The target is Prebacteriocin from Lactobacillaceae, possibly a single domain of it: MNKSQTAVFNDIDKAYQDDEIQAIPELRDMLLGYAKQLNNNGNDDVIVAKVRSDISKYAILHQYQVPKALHDLYHDLDHKTYYGNTNVVPFIIN

The starting binder is a nanobody, numbered sequentially along its chain: QVQLVESGGGLVQAGGSLRLSCAASESLDSFSLVGWFRQAPGPEREFVATIILKKGLPYYRNSVKGRFTISRDNAKNTVYLQMNNMKPEDTAVYYCAAELASVSTTTPYYQYWGQGTQVTVSS

Predicted structure:
């Protein structure tokens, strides 16, 4: 795994180890699935987008009553740049 | 027709060790996950550990982390669960389960299960 994939993997692994998440098989299995996809050459940008979407859907369905570790994972992934600090902005206007 | 055969169960004193084996009828390359579940008296099987076989990445139930180690031997088509510092709470029937490598779903889907092996930890 490259550095970007490793950072995403570590965030997922941290959430996986949370006791409240492990008590909810749906969430535990969901997180293991993301780790499996990263391990199978999954694109980390695609996986991050899916993780955040799935957490948002879960939160809405549960009236935003979600384990703190799941909330933390959502925000941990919000701040990632997935190609390091490369200044590759969509410079299309242009 | 995948078959999984567990072995290595038995009686052990608290603090003791056992090593469970899960022999697969096919190459381990056929699977994305091989894991261990256990069932004590009650209706539900409890997740214990799994290994993501492509890179050998293990995942554990927190209550066994540091005491149990999942590993594999590709030459023998076998996955192991080394159980150290065992506690009476570890008493259960242990099941091996596998997901085919062809499964594309995000959520783990264990399609094949063994018949189970009894593990009993006396105090």
């Amino acid at each position: 795994m490259n550095k970007s994939q490793t950072a995403v993997f570590n965030d997922i692994d941290k959430a996986y180890q949370d006791d409240e998440i492990q008590a909810i098989p749906e969430l535990r299995d969901m997180l293991l699935g993301y780790a499996k996809q990263l391990n199978n050459n999954g694109n980390d940008d695609v996986i991050v987008a899916k993780v955040r979407s799935d957490i948002s859907k879960y939160a809405i369905l549960h009236q935003y009553q979600v384990p703190k570790a799941l909330h933390d994972l959502y925000h941990d992934l919000d701040h990632k740049t997935y190609y390091g600090n490369t200044n590759v902005v969509p410079f299309i206007i242009n | 027709q995948v078959q999984l055969v567990e072995s290595g169960g038995g009686l052990v004193q608290a603090g003791g060790s056992l090593r469970l084996s899960c022999a697969a009828s096919e190459s381990l390359d056929s699977f994305s996950l091989v894991g261990w579940f256990r069932q004590a008296p009650g209706p539900e099987r409890e997740f214990v550990a799994t290994i993501i076989l492509k890179k050998g990445l293990p995942y554990y139930r927190n209550s066994v982390k540091g005491r149990f180690t999942i590993s594999r031997d590709n030459a023998k088509n076998t996955v192991y669960l080394q159980m150290n510092n065992m506690k009476p709470e570890d008493t259960a029937v242990y099941y091996c389960a596998a997901e085919l490598a062809s499964v594309s779903t995000t959520t783990p889907y264990y399609q094949y299960w063994g018949q189970g092996t009894q593990v009993t930890v006396s105090s």

All structures and binding effects here are model predictions and should not be taken for experimental results.

Does K55Y damage the interface between this binder and the target?

Prediction: Yes, binding likely suffers. In the parent, the best design so far, K55 of CDR2 rests against the target's N39. With a rigid aromatic ring replacing the flexible lysine, the mutant has no reliable docked position, so the cause is unclear. The parent stays.

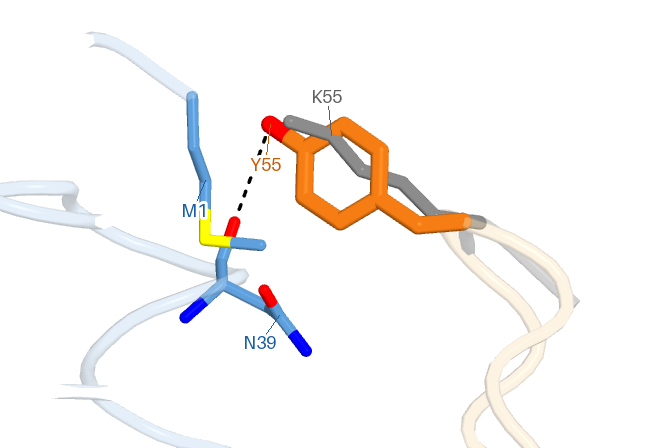
K55Y near target M1 and N39, with the old side chain in gray, the new one in orange and target residues in blue. Dashes in these pictures mark polar contacts in a single prediction; the description keeps to bonds found in a majority of the models.

True or false: the L33F mutant is expected to bind less tightly than the parent.

Prediction: True, it binds less tightly. L33, in CDR1, lies against the target's K36. The mutant cannot be placed with confidence; phenylalanine preserves the hydrophobic character but may be too bulky here. Leucine stays.

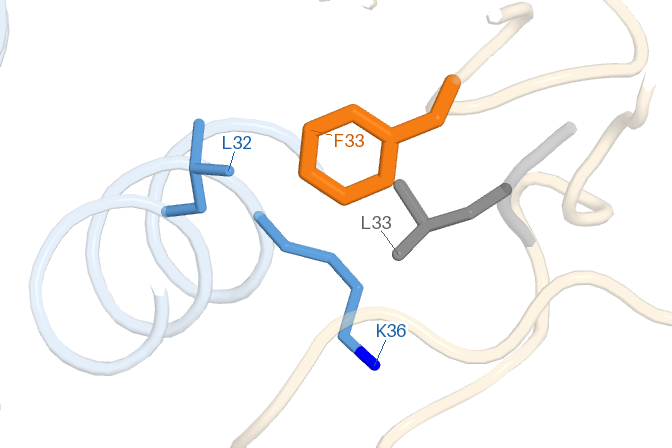
L33F with target L32 and K36.

What is the binding consequence of L57F with Y59L?

Prediction: Improvement. In CDR2, F57 keeps the leucine's contact with target F9 and also reaches M1. L59 retains target F9 and Y16, giving up L32 and A35 for D13. Nearby, the binder's L33, F47 and I52 gain target L32, Y16 and F9 respectively, while its F47 leaves R28, its T50 leaves L32 and its Y60 loses a backbone hydrogen bond to Q22. Moving the aromatic ring may suit this hydrophobic patch better, though neither substitution can be credited alone. This mutant becomes the parent.

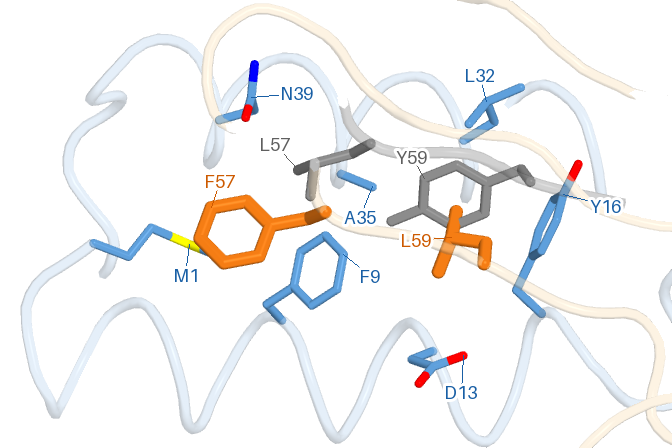
L57F and Y59L with target M1, F9, D13, Y16, L32 and A35.

Does I52L with V103D bring about stronger binding than the parent's?

Prediction: Yes, stronger binding results. In CDR2, L52 touches the same target residues as the isoleucine: F9, A35, K36 and N39. Position 103, in CDR3, makes no lasting contact before or after. Leucine may fit more comfortably, but the contacts do not explain the gain or assign it to either substitution. Both carry forward.

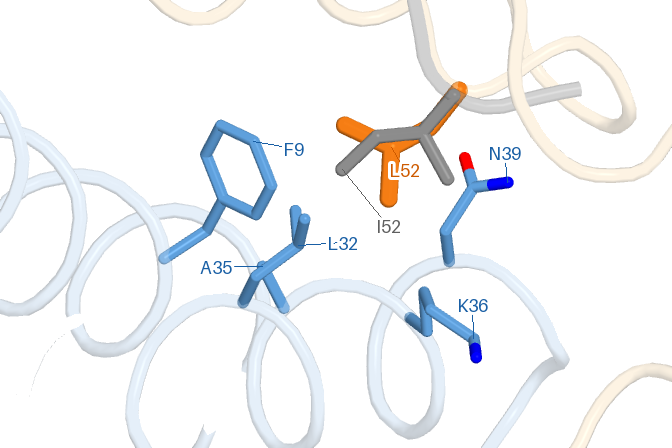
I52L with target F9, A35, K36 and N39.

Do S32N and K55Y together harm the interface?

Prediction: Yes, binding likely suffers badly. The binder's S32, in CDR1, has no stable contact, whereas its K55 now lies against target N39, hydrogen bonds to it through the backbone and also bonds to N41. No dependable complex emerges for the mutant, and the two effects cannot be separated. Neither substitution is kept.

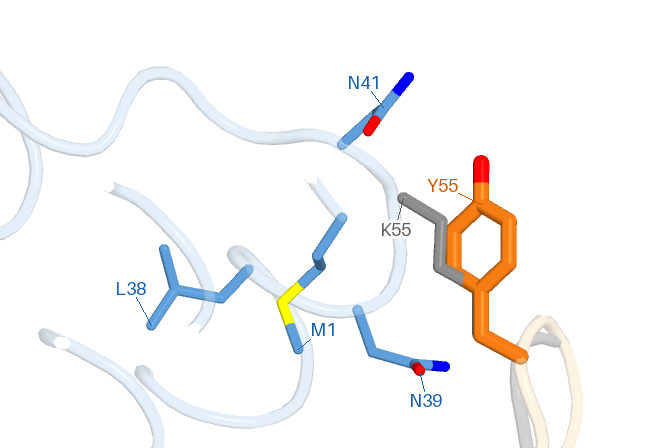
K55Y with target M1, L38, N39 and N41.

True or false: the mutant carrying L52I and E99R is expected to bind less tightly than the parent.

Prediction: True, much less tightly. The parent's E99, in CDR3, forms a salt bridge with target K36, and arginine would put two positive charges together. The mutant's placement is uncertain, but since earlier parents dock with I52, the charge reversal is the likelier culprit. The parent stands.

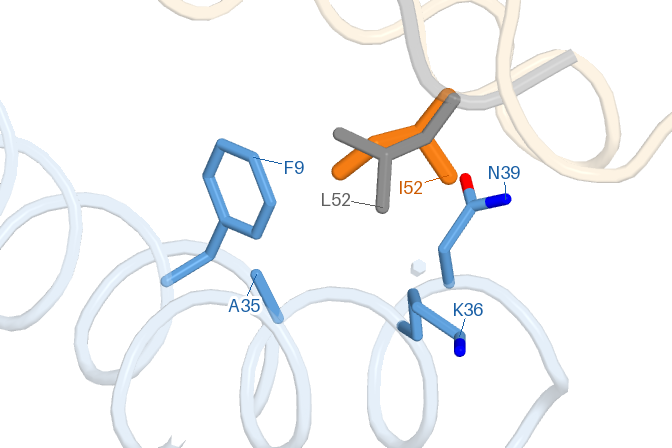
L52I near target F9, A35, K36 and N39, with the mutant laid onto the parent's pose.

What verdict describes the effect of L52S with L53K on binding?

Prediction: Decline, and a steep one. Serine is too small and polar to be expected to reproduce L52's packing around target F9 and A35. The binder's L53 only grazes target N39, and a lysine there adds positive charge to the loop. With no trustworthy pose, the blame cannot be divided. Both leucines stay.

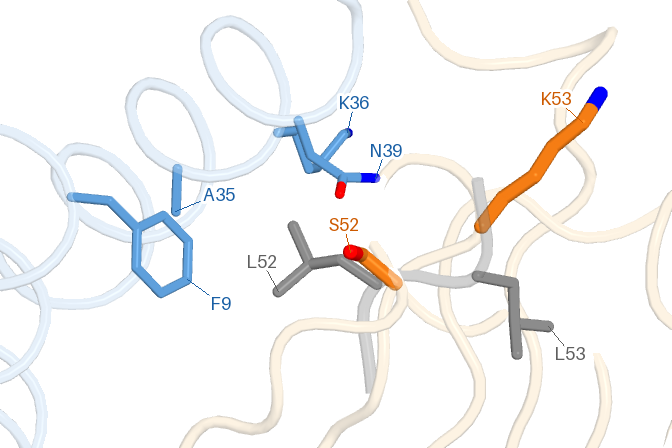
L52S and L53K near target F9, A35, K36 and N39, with the mutant superposed on the parent.

Does L52Q with F57Q strengthen binding?

Prediction: No, binding weakens sharply. The parent's L52 and F57 both press on target F9, and F57 also covers M1. The mutant finds no convincing placement, plausibly because polar amides are poor partners for these nonpolar side chains. It is discarded.

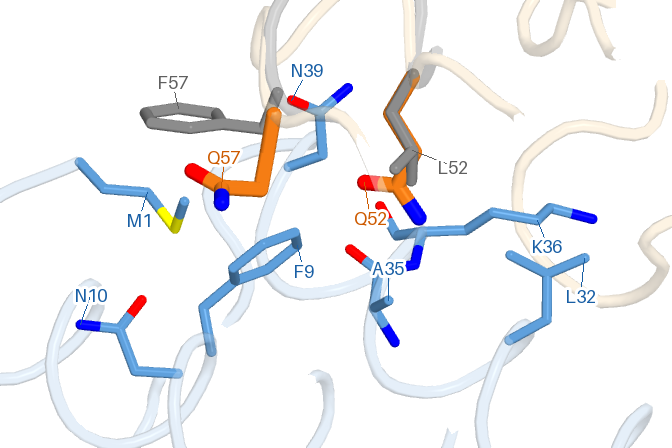
L52Q and F57Q near target M1, F9, A35 and N39, with the mutant overlaid on the parent.

Is T107P damaging to the interface?

Prediction: Yes, binding likely suffers greatly. T107, in CDR3, only brushes target D29 and K36, and proline settles against D29. That small change does not explain the loss. Proline removes a backbone NH and, beside the binder's P108, may stiffen the loop in an unfavorable shape. Threonine stays.

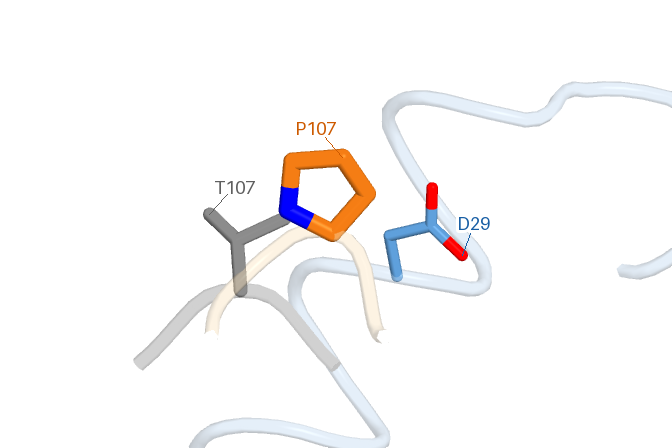
T107P with target D29.

True or false: K55Y alone, made in the current parent, is expected to loosen binding.

Prediction: True, the mutant binds less tightly. Y55 still leans on target N39, but the backbone hydrogen bond to N39 and the bond to N41 both disappear. The ring seems to offer no new contact in return. K55 is retained.

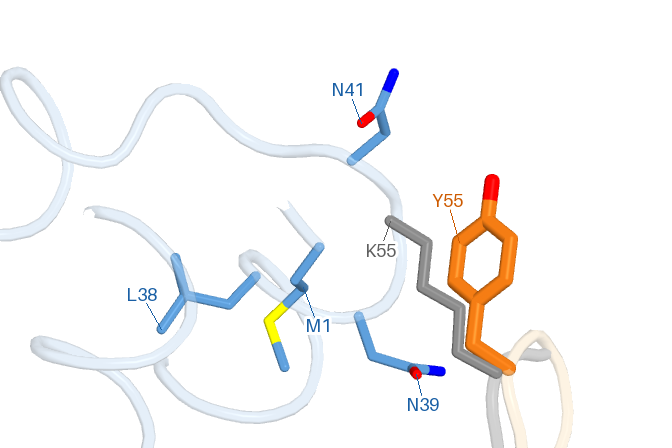
K55Y with target M1, L38, N39 and N41.

How does binding respond to K55Y with T105I?

Prediction: Decline, by a wide margin. The parent's T105, in CDR3, hydrogen bonds to target K36 through the backbone. Isoleucine could in principle do likewise, but the mutant cannot be docked reliably. The predicted loss exceeds that of K55Y alone, suggesting that T105I adds harm in this pairing. Neither is adopted.

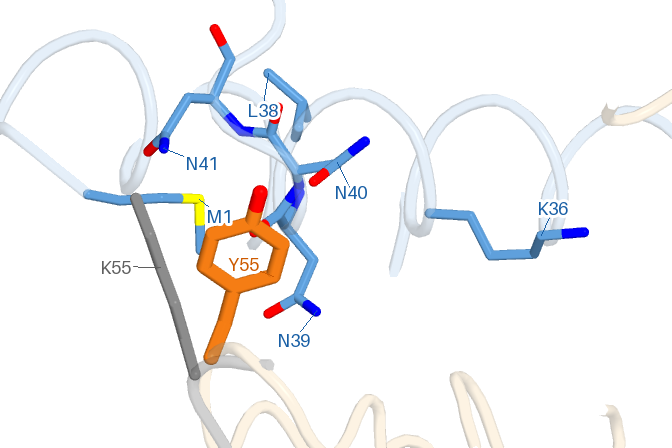
K55Y near target K36, N39, N40 and N41, with the mutant laid onto the parent's pose.

Does L52F give stronger binding than the parent's?

Prediction: No, binding weakens greatly. F52 keeps target F9, A35, K36 and N39 and adds L32. However, the binder's L33 loses target K36, and its K55 loses the backbone hydrogen bond to N39. The larger ring may gain its extra contact by pushing neighbors out of place. L52 stays.

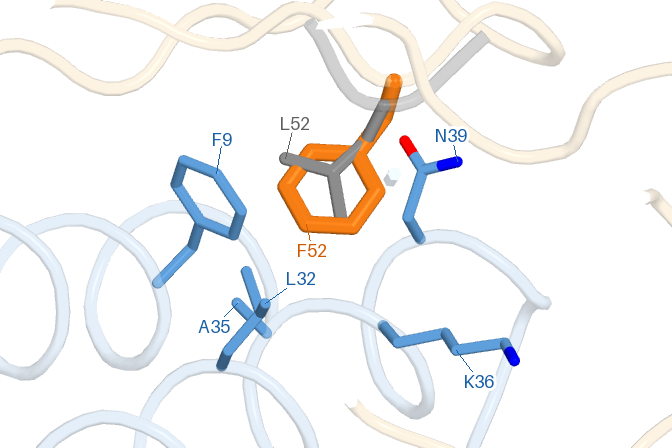
L52F with target F9, L32, A35, K36 and N39.

Does L52V hurt the interface?

Prediction: Yes, binding likely suffers severely. V52 holds target A35, K36 and N39 but falls short of F9. The binder's L53 gains a backbone hydrogen bond to target N39, and its F57 also meets N39, apparently without compensating. Together with L52F, this suggests a site that is particular about size. The parent is unchanged.

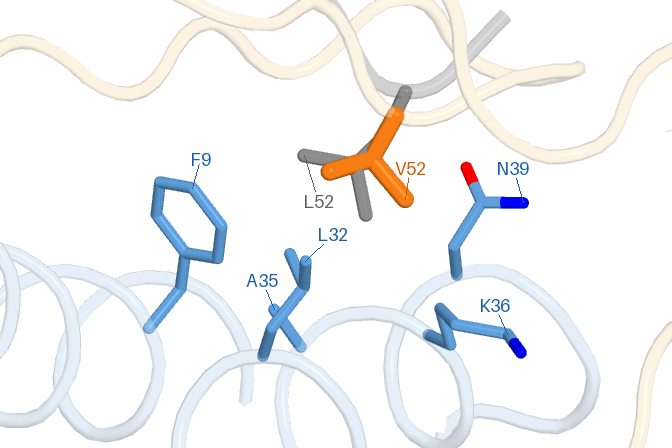
L52V with target F9, L32, A35, K36 and N39.

True or false: L52R with P108N is expected to bind less tightly than the parent.

Prediction: True, far less tightly. Arginine would bring a long, positive side chain close to target F9 and K36, while asparagine replaces the CDR3 proline that rests on target D29 and L32. Either could be disruptive, and the mutant has no well-defined pose to tell them apart. It is set aside.

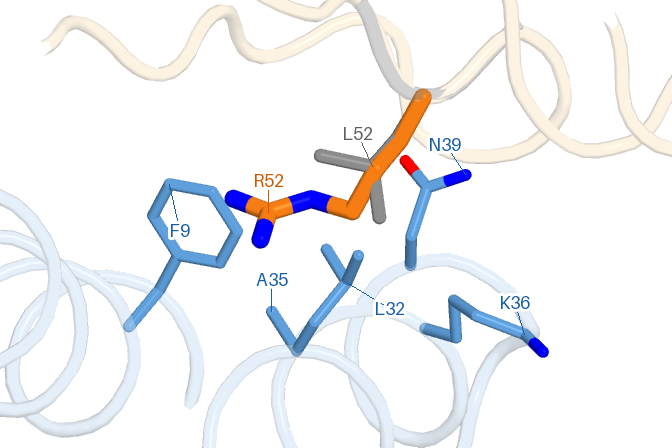
L52R near target F9, A35, K36 and N39, with the mutant superposed on the parent.

What verdict sums up the binding consequence of L59I?

Prediction: Decline, and a large one. The binder's L59 sits against target F9, D13 and Y16, and the mutant gives no credible complex. Isoleucine has the same size and hydrophobicity, so its branching close to the backbone may be what fits poorly. Leucine stays.

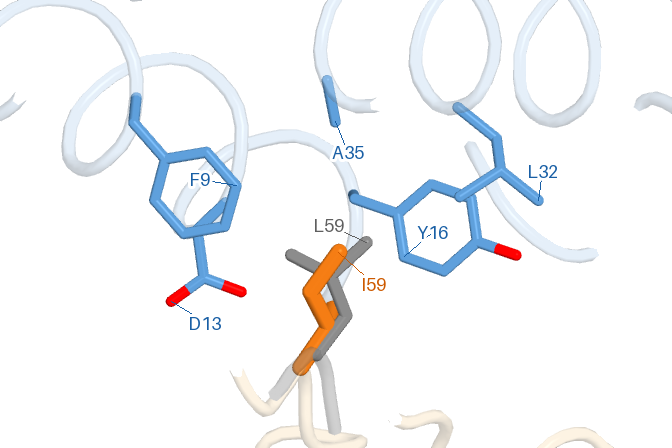
L59I with target F9, D13, Y16, L32 and A35.

Does L33A with L59Y lead to stronger binding?

Prediction: No, binding weakens considerably. Alanine trims away most of the side chain that touches target L32 and K36. Tyrosine returns to position 59, now beside the binder's F57, where it may be crowded. These are guesses, because the mutant's docking is unresolved. The parent is kept.

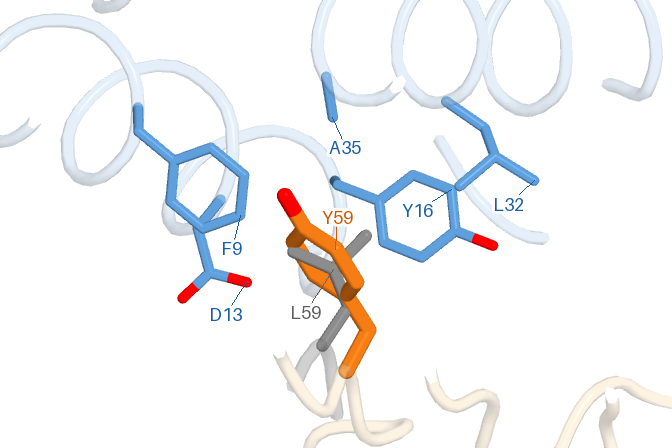
L59Y with target F9, D13, Y16, L32 and A35.

Does K55V damage the interface?

Prediction: No, it likely benefits binding. V55 gives up the hydrogen bond to target N41, but keeps both the packing and the backbone bond with N39 and adds M1 and F9. The binder's K54 gains hydrogen bonds involving the backbone with target N39 and N40, and its F57 reaches N10, although its L59 loses F9. A compact hydrophobic side chain seems to join the cluster around target F9 and let the loop settle. This mutant is the new parent.

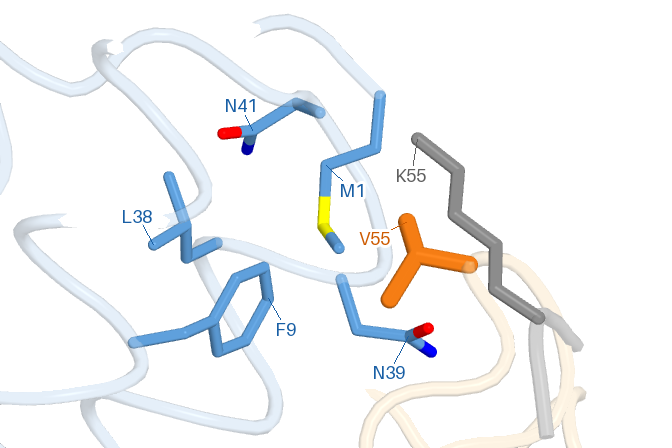
K55V with target M1, F9, L38, N39 and N41.

True or false: V55Y with L59Y is expected to bind less tightly than the parent.

Prediction: True, much less tightly. Y55 keeps target M1 and N39 but misses F9, while Y59 adds L32 and A35 to D13 and Y16. The binder's S32, T50 and Y60 pick up target K36, L32 and Q22 respectively. Meanwhile its L33 loses L32, its F47 loses Y16 and its K54 loses the backbone bond to N39. This partly restores the starting arrangement, suggesting that the rings shift how the binder sits. Neither is kept.

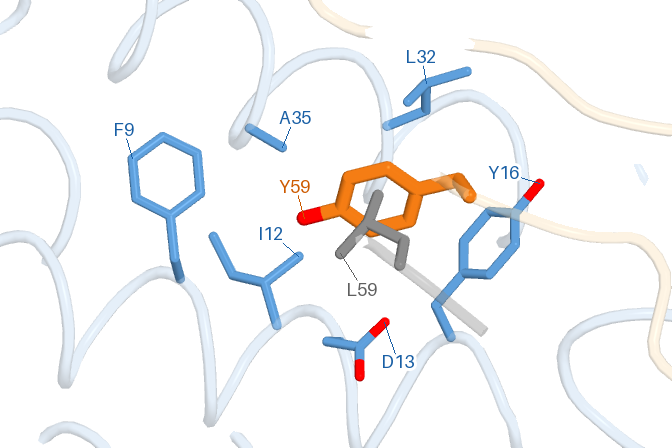
L59Y with target F9, D13, Y16, L32 and A35.

What does E99R do to binding?

Prediction: Decline, and a severe one. The binder's E99 both lies against target K36 and forms a salt bridge with it. The mutant has no reliable pose, consistent with attraction turning into repulsion, and this time the charge reversal is the only substitution. Glutamate stays.

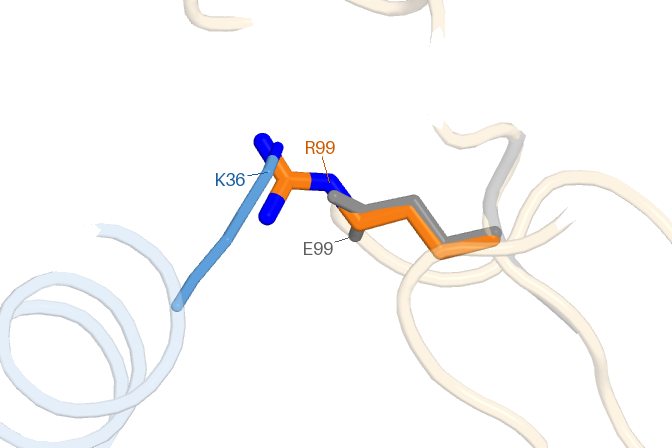
E99R near target K36, with the mutant overlaid on the parent's pose.

The best design overall carries I52L, K55V, L57F, Y59L and V103D. It is predicted to bind far better than the start, with moderate confidence in the modelled interface.

Its sequence is: QVQLVESGGGLVQAGGSLRLSCAASESLDSFSLVGWFRQAPGPEREFVATILLKVGFPLYRNSVKGRFTISRDNAKNTVYLQMNNMKPEDTAVYYCAAELASDSTTTPYYQYWGQGTQVTVSS

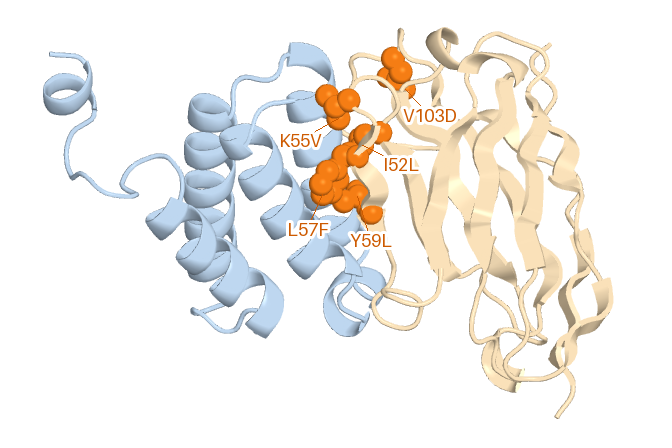
The whole final complex, with the target in pale blue, the binder in pale orange and side chains that differ from the start as orange spheres.

The predictions favor a closely fitted hydrophobic CDR2. Around target F9, the binder does best with leucine at 52, compact valine at 55 and phenylalanine at 57, the last two also covering target M1. Leucine at 59 meets target D13 and Y16. The support for F57 comes only from paired substitutions, as does that for D103, which has no evident role at the interface.

They also favor a negative charge at binder position 99 facing target K36, with the binder's L33 and P108 left against target L32. Polar contacts complete the modelled interface: CDR2 hydrogen bonds to target N39 and N40, and the framework's R61 and K65 form salt bridges with target D19 and D13, though these two positions are never varied.

The predictions argue against phenylalanine or valine at binder position 52, phenylalanine at 33, tyrosine at 55, isoleucine at 59, arginine at 99 and proline at 107. Polar or charged residues at 52 and a return to tyrosine at 59 also fare poorly, though only in combinations. On this target, side-chain shape and charge appear to matter more than simply touching more residues.